Binder mutations against a Fabaceae uL30-like domain

The target is the large ribosomal subunit protein uL30-like ferredoxin-like fold domain-containing protein from Fabaceae.

Target sequence: MKRRVKRRRGEKSTLCNKPIIVIRIQGKQDMHPTTRKHLLSLGLRKIFSAVFVKPTDGVMAKLARVEPYVTYGYPNLKSIKELIYKKGHAKIDRRKVPLTDNNLIEQELGRFGIVCIEDMVHQIENVGPYFMEVVRFMWPFELNKPADGLKGLKNRFKDGGDSGDREDLINELINKMN

Starting binder: MEELRELTEEELRRIKEMLIEFLRFEKMYEGSKNEDEKRELYKIMDAILDYIEEEFEDENELREFFQEFDEQ

Here is the predicted structure of the unmutated complex.
């Protein structure tokens, strides 16, 4: 993929406007501080943390810089729902709370027309106008270590390892970690 | 559920200053051809991140703090 943002004649946008989920799969060992800074900026402080991101040029460049430490791909609707319903948390009144009460969602995101957990799911799935507000409201997901599905290798998934782009195969890994 | 500690304005200002120093050291690291200097810069940069990370109990606050600097 040459450029994700735009193309024109001469100016243009041809991006696939799909959400991406990024999962941290490697610890801090032997990590350059600059790489570590990029992981912190993505919200990937802990191993097996996961975040939704919008596929902008800036984000994709950052993913390339952290690639040995993460895997990522395109979450389907089932994965998005199950992540948010099962592991969704937010900060309310200085506390980390599960996203189980639509009244709390409306309180914090109602100004964007987001009044229930299903509205959050739709924003993520469709990379809606309030995608970033939904992502910033949620805590990074803390996934389980998979019993299976990681080889423990830093090389890319397409080369037989664990890291980098898995495209739609990320959903198989999400299922094992959720 | 435990209440998350909120950082004071003074604490946030101090941490912001440390991240500014990190970015300065990062530039020096990238421009250095001296391996001893690079090794020392690496250690300093790593220590700064350890300090910043220890100060934030709120992982979203930490993420947003770094994202604001990426946008500059």
């Amino acid at each position: 993929m040459k450029r994700r943002v735009k193309r024109r004649r001469g100016e243009k946008s041809t991006l696939c406007n799909k959400p991406i989920i990024v999962i941290r799969i490697q610890g801090k060992q032997d990590m350059h501080p600059t790489t570590r800074k990029h992981l912190l900026s993505l919200g990937l402080r802990k191993i097996f943390s996961a975040v939704f991101v919008k596929p902008t040029d800036g984000v994709m460049a950052k993913l390339a810089r952290v690639e040995p430490y993460v895997t990522y791909g395109y979450p389907n609707l089932k994965s998005i729902k199950e992540l948010i319903y099962k592991k969704g948390h937010a900060k309310i009144d200085r506390r980390k709370v599960p996203l189980t009460d639509n009244n709390l969602i409306e309180q914090e995101l109602g100004r964007f027309g987001i009044v229930c957990i299903e509205d959050m799911v739709h924003q993520i799935e469709n990379v809606g106008p309030y995608f970033m507000e939904v992502v910033r409201f949620m805590w990074p997901f803390e996934l389980n270590k998979p019993a299976d599905g990681l080889k423990g290798l830093k090389n890319r998934f397409k080369d037989g390892g664990d890291s980098g782009d898995r495209e739609d195969l990320i959903n198989e890994l999400i299922n094992k970690m959720n | 559920m435990e209440e998350l500690r909120e950082l004071t304005e003074e604490e946030l200002r101090r941490i912001k200053e440390m991240l500014i120093e990190f970015l300065r050291f990062e530039k020096m690291y990238e421009g250095s051809k001296n391996e001893d200097e690079k090794r020392e810069l690496y250690k300093i940069m790593d220590a700064i991140l350890d300090y910043i990370e220890e100060e934030f109990e709120d992982e979203n606050e930490l993420r947003e703090f770094f994202q604001e600097f990426d946008e500059q």

All structures and binding effects here are computed, and none comes from an experiment.

The first mutant is L4D+L49F. Binder Leu4, in a loop, rests on target Lys91, Arg94 and Trp139, and Leu49, in helix 2, on target Pro33, Arg36 and Lys37. Incorporating the pair is predicted to reduce affinity sharply. Asp4 only grazes the target and loses a backbone hydrogen bond to its Arg94, while Phe49 trades target Pro33 for Leu40. Lost nonpolar packing at position 4 may be responsible, though the larger ring could contribute.

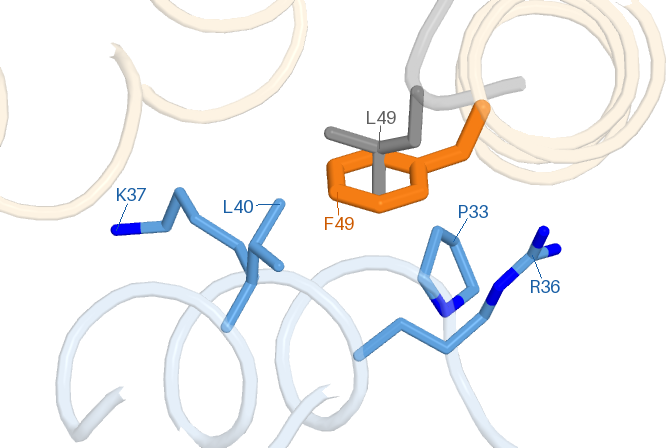
L49F beside target Pro33, Arg36, Lys37 and Leu40, with the old side chain gray, the new one orange and the target blue. These views use one predicted model apiece and draw its polar contacts as dashes; some don't hold up in repeat predictions, and the text doesn't count them.

E59P+F66M changes helix 3. Binder Glu59 contacts target Arg45, Lys46 and Trp139 but lies near the like-charged Glu142; binder Phe66 covers target Lys37, Leu40 and Ser41. This form is predicted to grip the target more tightly and becomes the baseline. Pro59 sits against target Trp139 and Pro140, and Met66 keeps the ring's partners. Proline plausibly helps by removing repulsion and stiffening the start of the helix, but its share cannot be separated from methionine's.

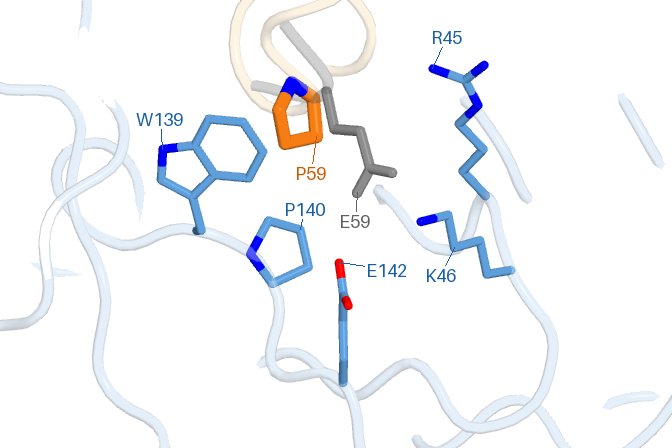
E59P with target Arg45, Lys46, Trp139, Pro140 and Glu142.

E26R+L49Y replaces the binder's Leu49 and its helix 1 Glu26, which hydrogen-bonds to target Thr34 and pairs with Lys37. With these mutations, predicted affinity falls steeply. Arg26 puts a positive charge beside target Lys37, a likely penalty. Tyr49 gains a hydrogen bond to the target's Pro33 backbone, but binder Tyr29 and Tyr42 come away from target His32, suggesting a disturbed fit.

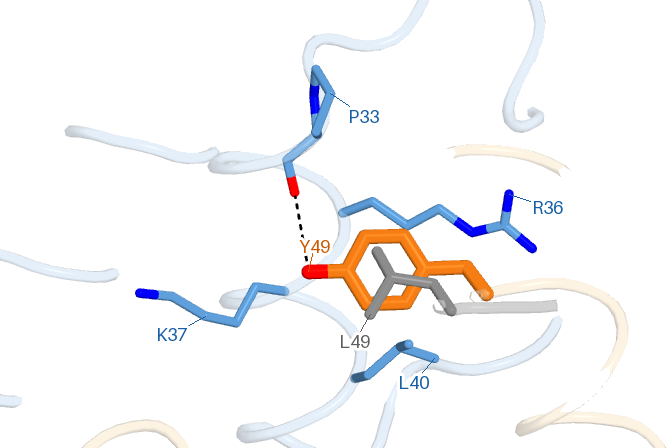
L49Y with target Pro33, Arg36, Lys37 and Leu40.

Y29S+Y42V removes those binder tyrosines. Both touch target His32, and Tyr42, in helix 2, also meets target Pro33 and hydrogen-bonds to the Met31 backbone. Incorporating them is not expected to alter affinity appreciably. Ser29 makes no lasting contact, while Val42 keeps the packing without the hydrogen bond. Neither ring appears essential.

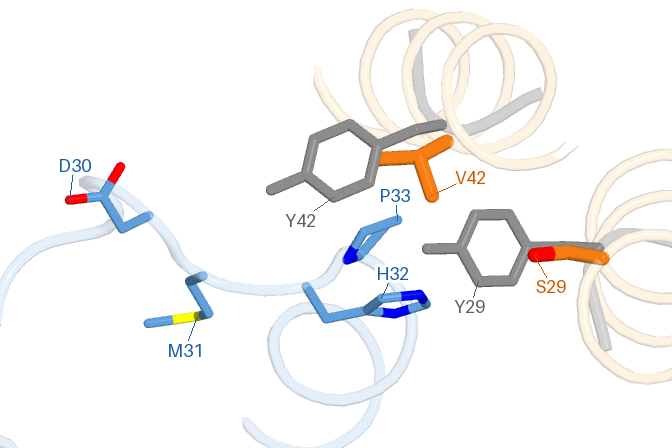
Y42V and Y29S with target Asp30, Met31, His32 and Pro33.

In D50P+Q72R, binder Asp50 starts out salt-bridged to target Lys28 and Arg36, and the terminal Gln72 has no steady partner. The mutant grips about as tightly in the model. Neither new residue engages the target, and binder Asp46 also loses its bridge to target Arg36. These charge pairs may add little, as is common where water competes for them.

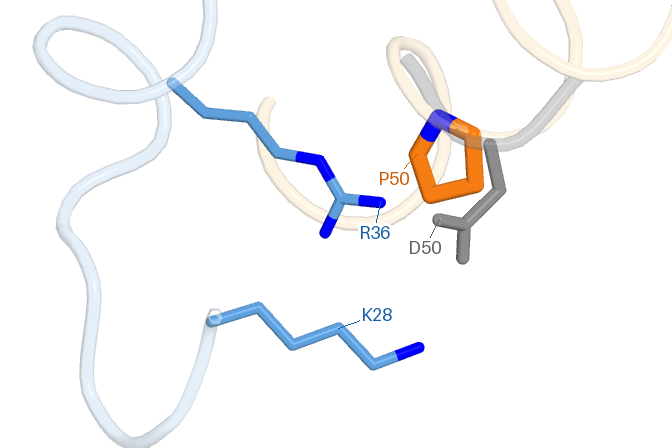
D50P with target Lys28 and Arg36.

Y42F+M66Y+D70E alters binder Tyr42 at target Met31 to Pro33, Met66 over target Lys37, Leu40 and Ser41, and Asp70, which bonds to target Ser41 and Lys62. Computed affinity falls. Phe42 lacks the hydroxyl bond, but so did the tolerated valine, and Tyr66 and Glu70 keep their predecessors' contacts. Returning a ring to position 66 may cost something, although the contacts do not settle it.

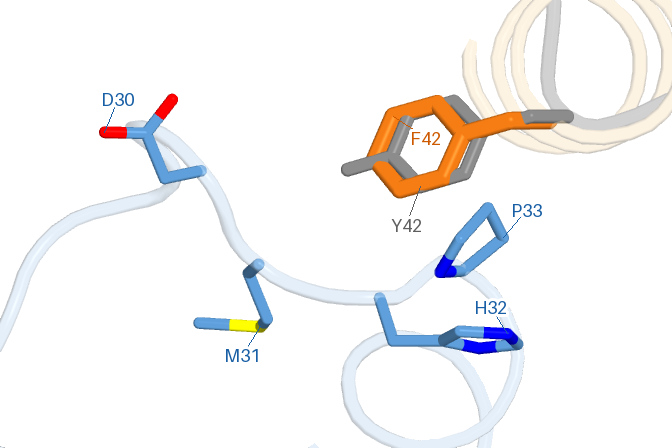
Y42F with target Asp30, Met31, His32 and Pro33.

Y29S+D46W+D70L takes away binder Tyr29's contact with target His32 and the salt bridges from binder Asp46 and Asp70 to target Arg36 and Lys62, respectively. Incorporating these should leave predicted affinity about level. Ser29 is again free, Trp46 spreads across target Lys28, Met31, Pro33 and Arg36, and Leu70 leans on target Lys37. New packing may offset the lost charges.

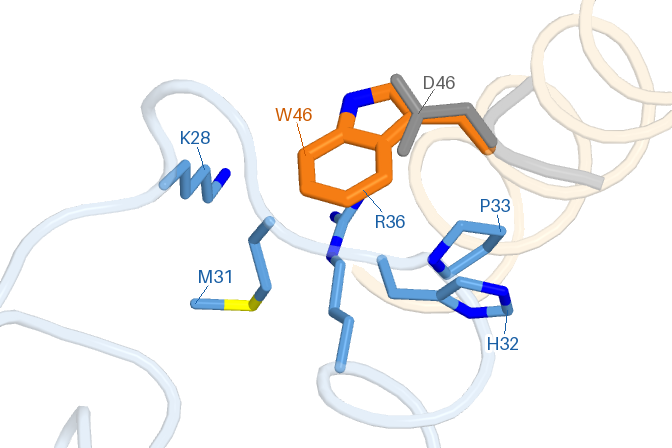
D46W with target Lys28, Met31, His32, Pro33 and Arg36.

L49A+D50E+Q72H shortens binder Leu49 at target Pro33, Arg36 and Lys37, lengthens the neighboring salt-bridging Asp50, and swaps the free Gln72. This form is predicted to grip just as tightly. Ala49 scarcely reaches target Arg36, Glu50 keeps its bridges and lies along that arginine, and His72 stays free. Binder Glu53 and Leu62 now meet target Leu40, perhaps compensating. Leucine's bulk thus seems dispensable in this setting.

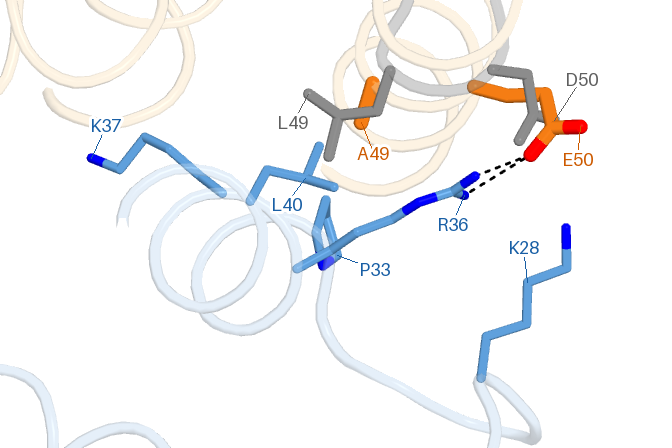
D50E and L49A with target Lys28, Pro33, Arg36, Lys37 and Leu40.

L4R+L49S+P59E changes binder Leu4 at target Lys91, Arg94 and Trp139, Leu49 at target Pro33 to Lys37, and Pro59 at target Trp139 and Pro140. Modelled affinity drops far below the baseline. Arg4 holds only a hydrogen bond to the target's Arg94 backbone, Ser49 touches only target Arg36, and Glu59 regains target Lys46 along with the unfavorable Glu142. Both mutations that packed on or near the target's Trp139 site now miss the tryptophan, a plausible cause, though serine may also hurt.

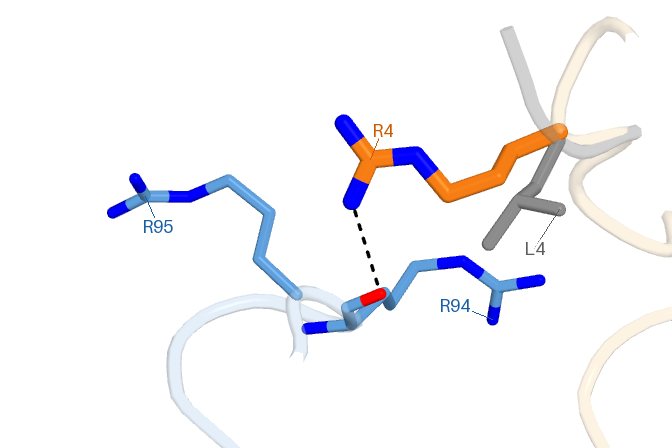
L4R with target Arg94 and Arg95, the old binder laid onto the new pose.

L49D+N60G+L62I pairs another replacement of binder Leu49 with mutations in helix 3, where Asn60 hydrogen-bonds to the backbone of target Arg136 and Met138, and Leu62 brushes target Leu40 and Arg45. Incorporating them is predicted to reduce affinity greatly. Asp49 touches target Pro33 and Arg36 without forming a salt bridge, Gly60 is nearly out of reach, and Ile62 meets target Leu40. An unpaired charge and a helix-loosening glycine are both suspects.

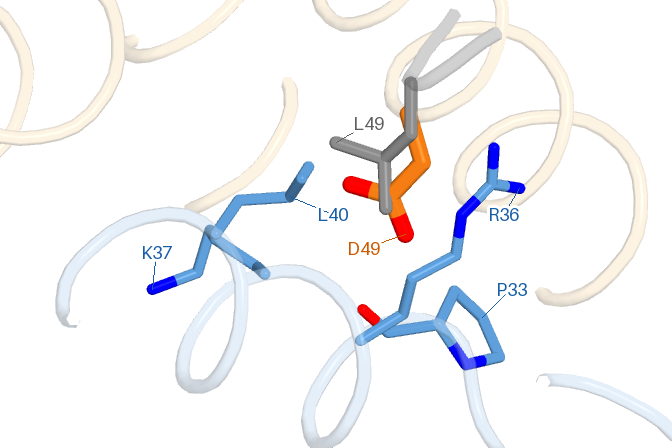
L49D with target Pro33, Arg36, Lys37 and Leu40.

E26V+R63W replaces binder Glu26, partner of target Thr34 and Lys37, and Arg63, which lies on target Leu42 and Gly43. This form grips less tightly in the prediction. Val26 keeps only its packing on target Thr34. Trp63 reaches further, to target Val51, Val135 and Pro140, while binder Gln67 leaves target Ser41. The added surface apparently fails to repay the lost polar contacts, or the ring crowds the site.

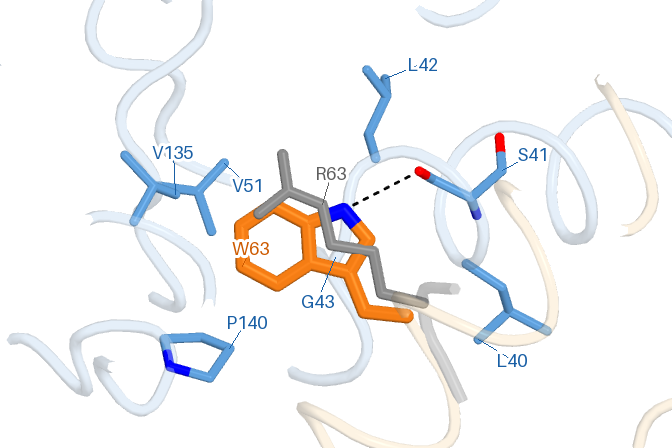
R63W with target Leu42, Gly43, Val51, Val135 and Pro140.

L4F+R63A+D70F alters binder Leu4 beside target Arg94 and Trp139, Arg63 on target Leu42 and Gly43, and Asp70 at target Ser41 and Lys62. Predicted affinity holds steady. Phe4 preserves leucine's packing and backbone bond and adds target Arg95; Ala63 touches target Ser41, and Phe70 target Lys37. Position 4 seems to accept a larger side chain that stays nonpolar.

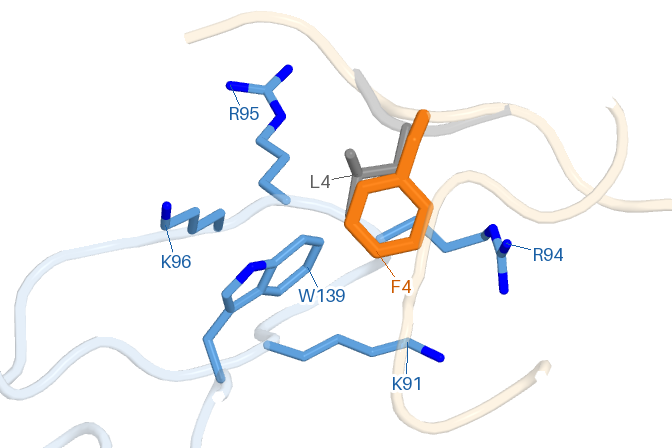
L4F with target Lys91, Arg94, Arg95, Lys96 and Trp139.

Y42H+R63L+E71W changes binder Tyr42 at target Met31 to Pro33, Arg63 at target Leu42 and Gly43, and the unengaged Glu71. Incorporating the set is expected to reduce affinity. His42 retains only target Pro33, Leu63 adds target Arg136, and Trp71 finds no partner. Losing target His32 may matter, as may a bulky hydrophobe at 63, where alanine was tolerated.

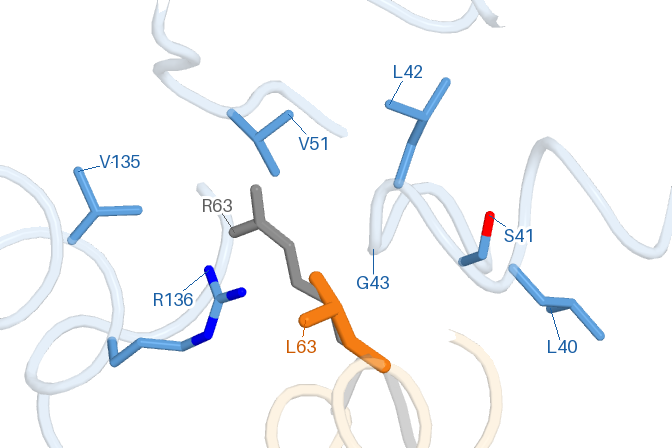
R63L with target Leu42, Gly43 and Arg136.

In E2H+E53D+N60I, binder Glu2 skims target Arg94 and Arg95, Glu53 bridges target Arg36 and Arg45, and Asn60 bonds to the target backbone at Arg136 and Met138. This form is predicted to grip more tightly and becomes the baseline. His2 remains peripheral, and the shorter Asp53 keeps its bridges. Ile60 settles on target Trp139, while binder Arg63 takes over asparagine's backbone partners. Gaining nonpolar contact while keeping those bonds is the likeliest explanation, though no mutant isolates it.

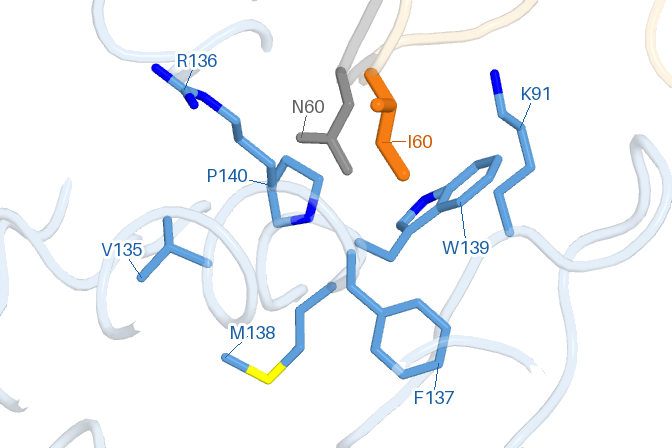
N60I with target Arg136, Met138, Trp139 and Pro140.

Y42R+D46G replaces binder Tyr42, still bonded to the target's Met31 backbone, and Asp46, paired with target Arg36. Computed affinity stays about the same. Arg42 keeps the packing on target His32 and Pro33 and bonds to the Asp30 backbone, while Gly46 makes only glancing contact. Arginine's long stem and polar tip seem able to stand in for tyrosine.

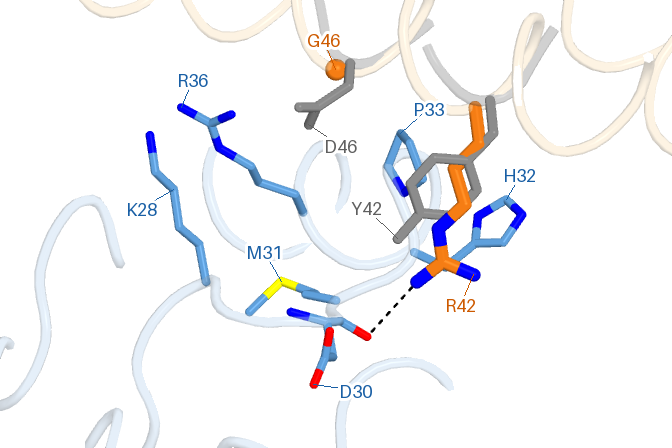
Y42R and D46G with target Asp30, Met31, His32, Pro33 and Arg36.

E3I+L4V+Y42R combines that tyrosine swap with mutations of binder Glu3, salt-bridged to target Arg94, and Leu4, which spans target Lys91, Arg94, Arg95 and Trp139. Incorporating them makes little difference to predicted affinity. Ile3 lies along target Arg94 and Arg95, and Arg42 bonds to the backbone of target Asp30 and Met31. Val4 loses the tryptophan but keeps its packing and backbone bond with target Arg94, which may be the more important part.

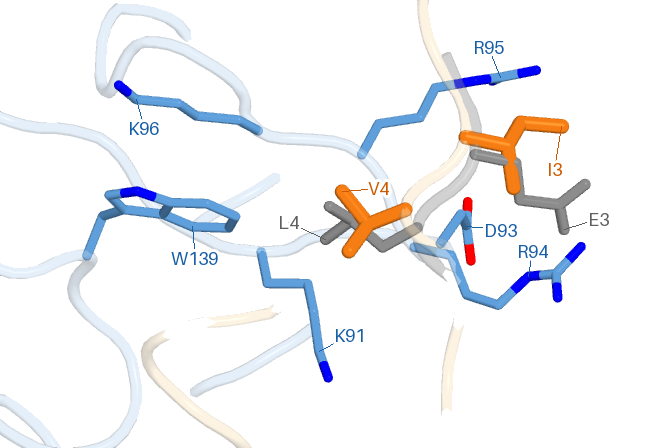
L4V and E3I with target Lys91, Arg94, Arg95 and Trp139.

L4V+Y42R+D46G again changes binder Leu4 at target Arg94 and Trp139, Tyr42 at target Met31 to Pro33, and Asp46 at target Arg36. The modelled grip is about as tight as the baseline's. The new side chains behave much as before, and binder Glu6 gains a bridge to target Lys91. These individually familiar contacts suggest that the mutations combine without much penalty.

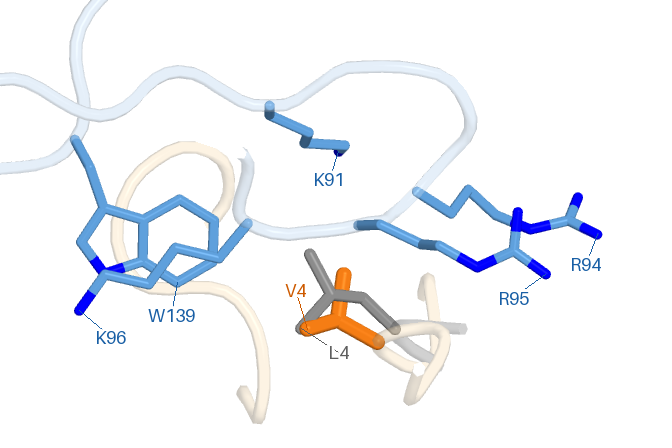
L4V with target Lys91, Arg94, Arg95 and Trp139.

The best design carries E2H+E53D+E59P+N60I+F66M. It is predicted to bind more tightly than the start, with a confidently modelled interface.

Final binder: MHELRELTEEELRRIKEMLIEFLRFEKMYEGSKNEDEKRELYKIMDAILDYIDEEFEDPIELREFMQEFDEQ

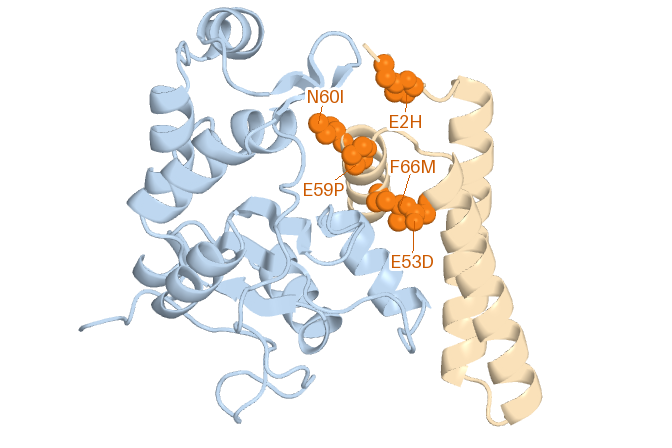
The final complex, with the target pale blue, the binder pale orange and the side chains that differ from the start as orange spheres.

The predictions favor nonpolar binder residues around target Trp139: Pro59, Ile60 and a hydrophobe at position 4 that keeps the backbone bond to target Arg94. They also favor Met66 over target Lys37, Leu40 and Ser41, an acid at 53 between target Arg36 and Arg45, and Glu26 at target Thr34. Binder Arg63 supplies backbone hydrogen bonds in the best design, and leucine or alanine suits position 49. Binder positions 29, 46, 50 and 70 look permissive, and 42 accepts tyrosine, valine or arginine provided it covers target His32 and Pro33.

The predictions argue against charge at binder position 4, aromatic or polar residues at 49, replacing Glu26, glutamate at 59, glycine at 60, large hydrophobes at 63 and rings at 66. Every mutation was tested alongside others, so each of these preferences remains an inference.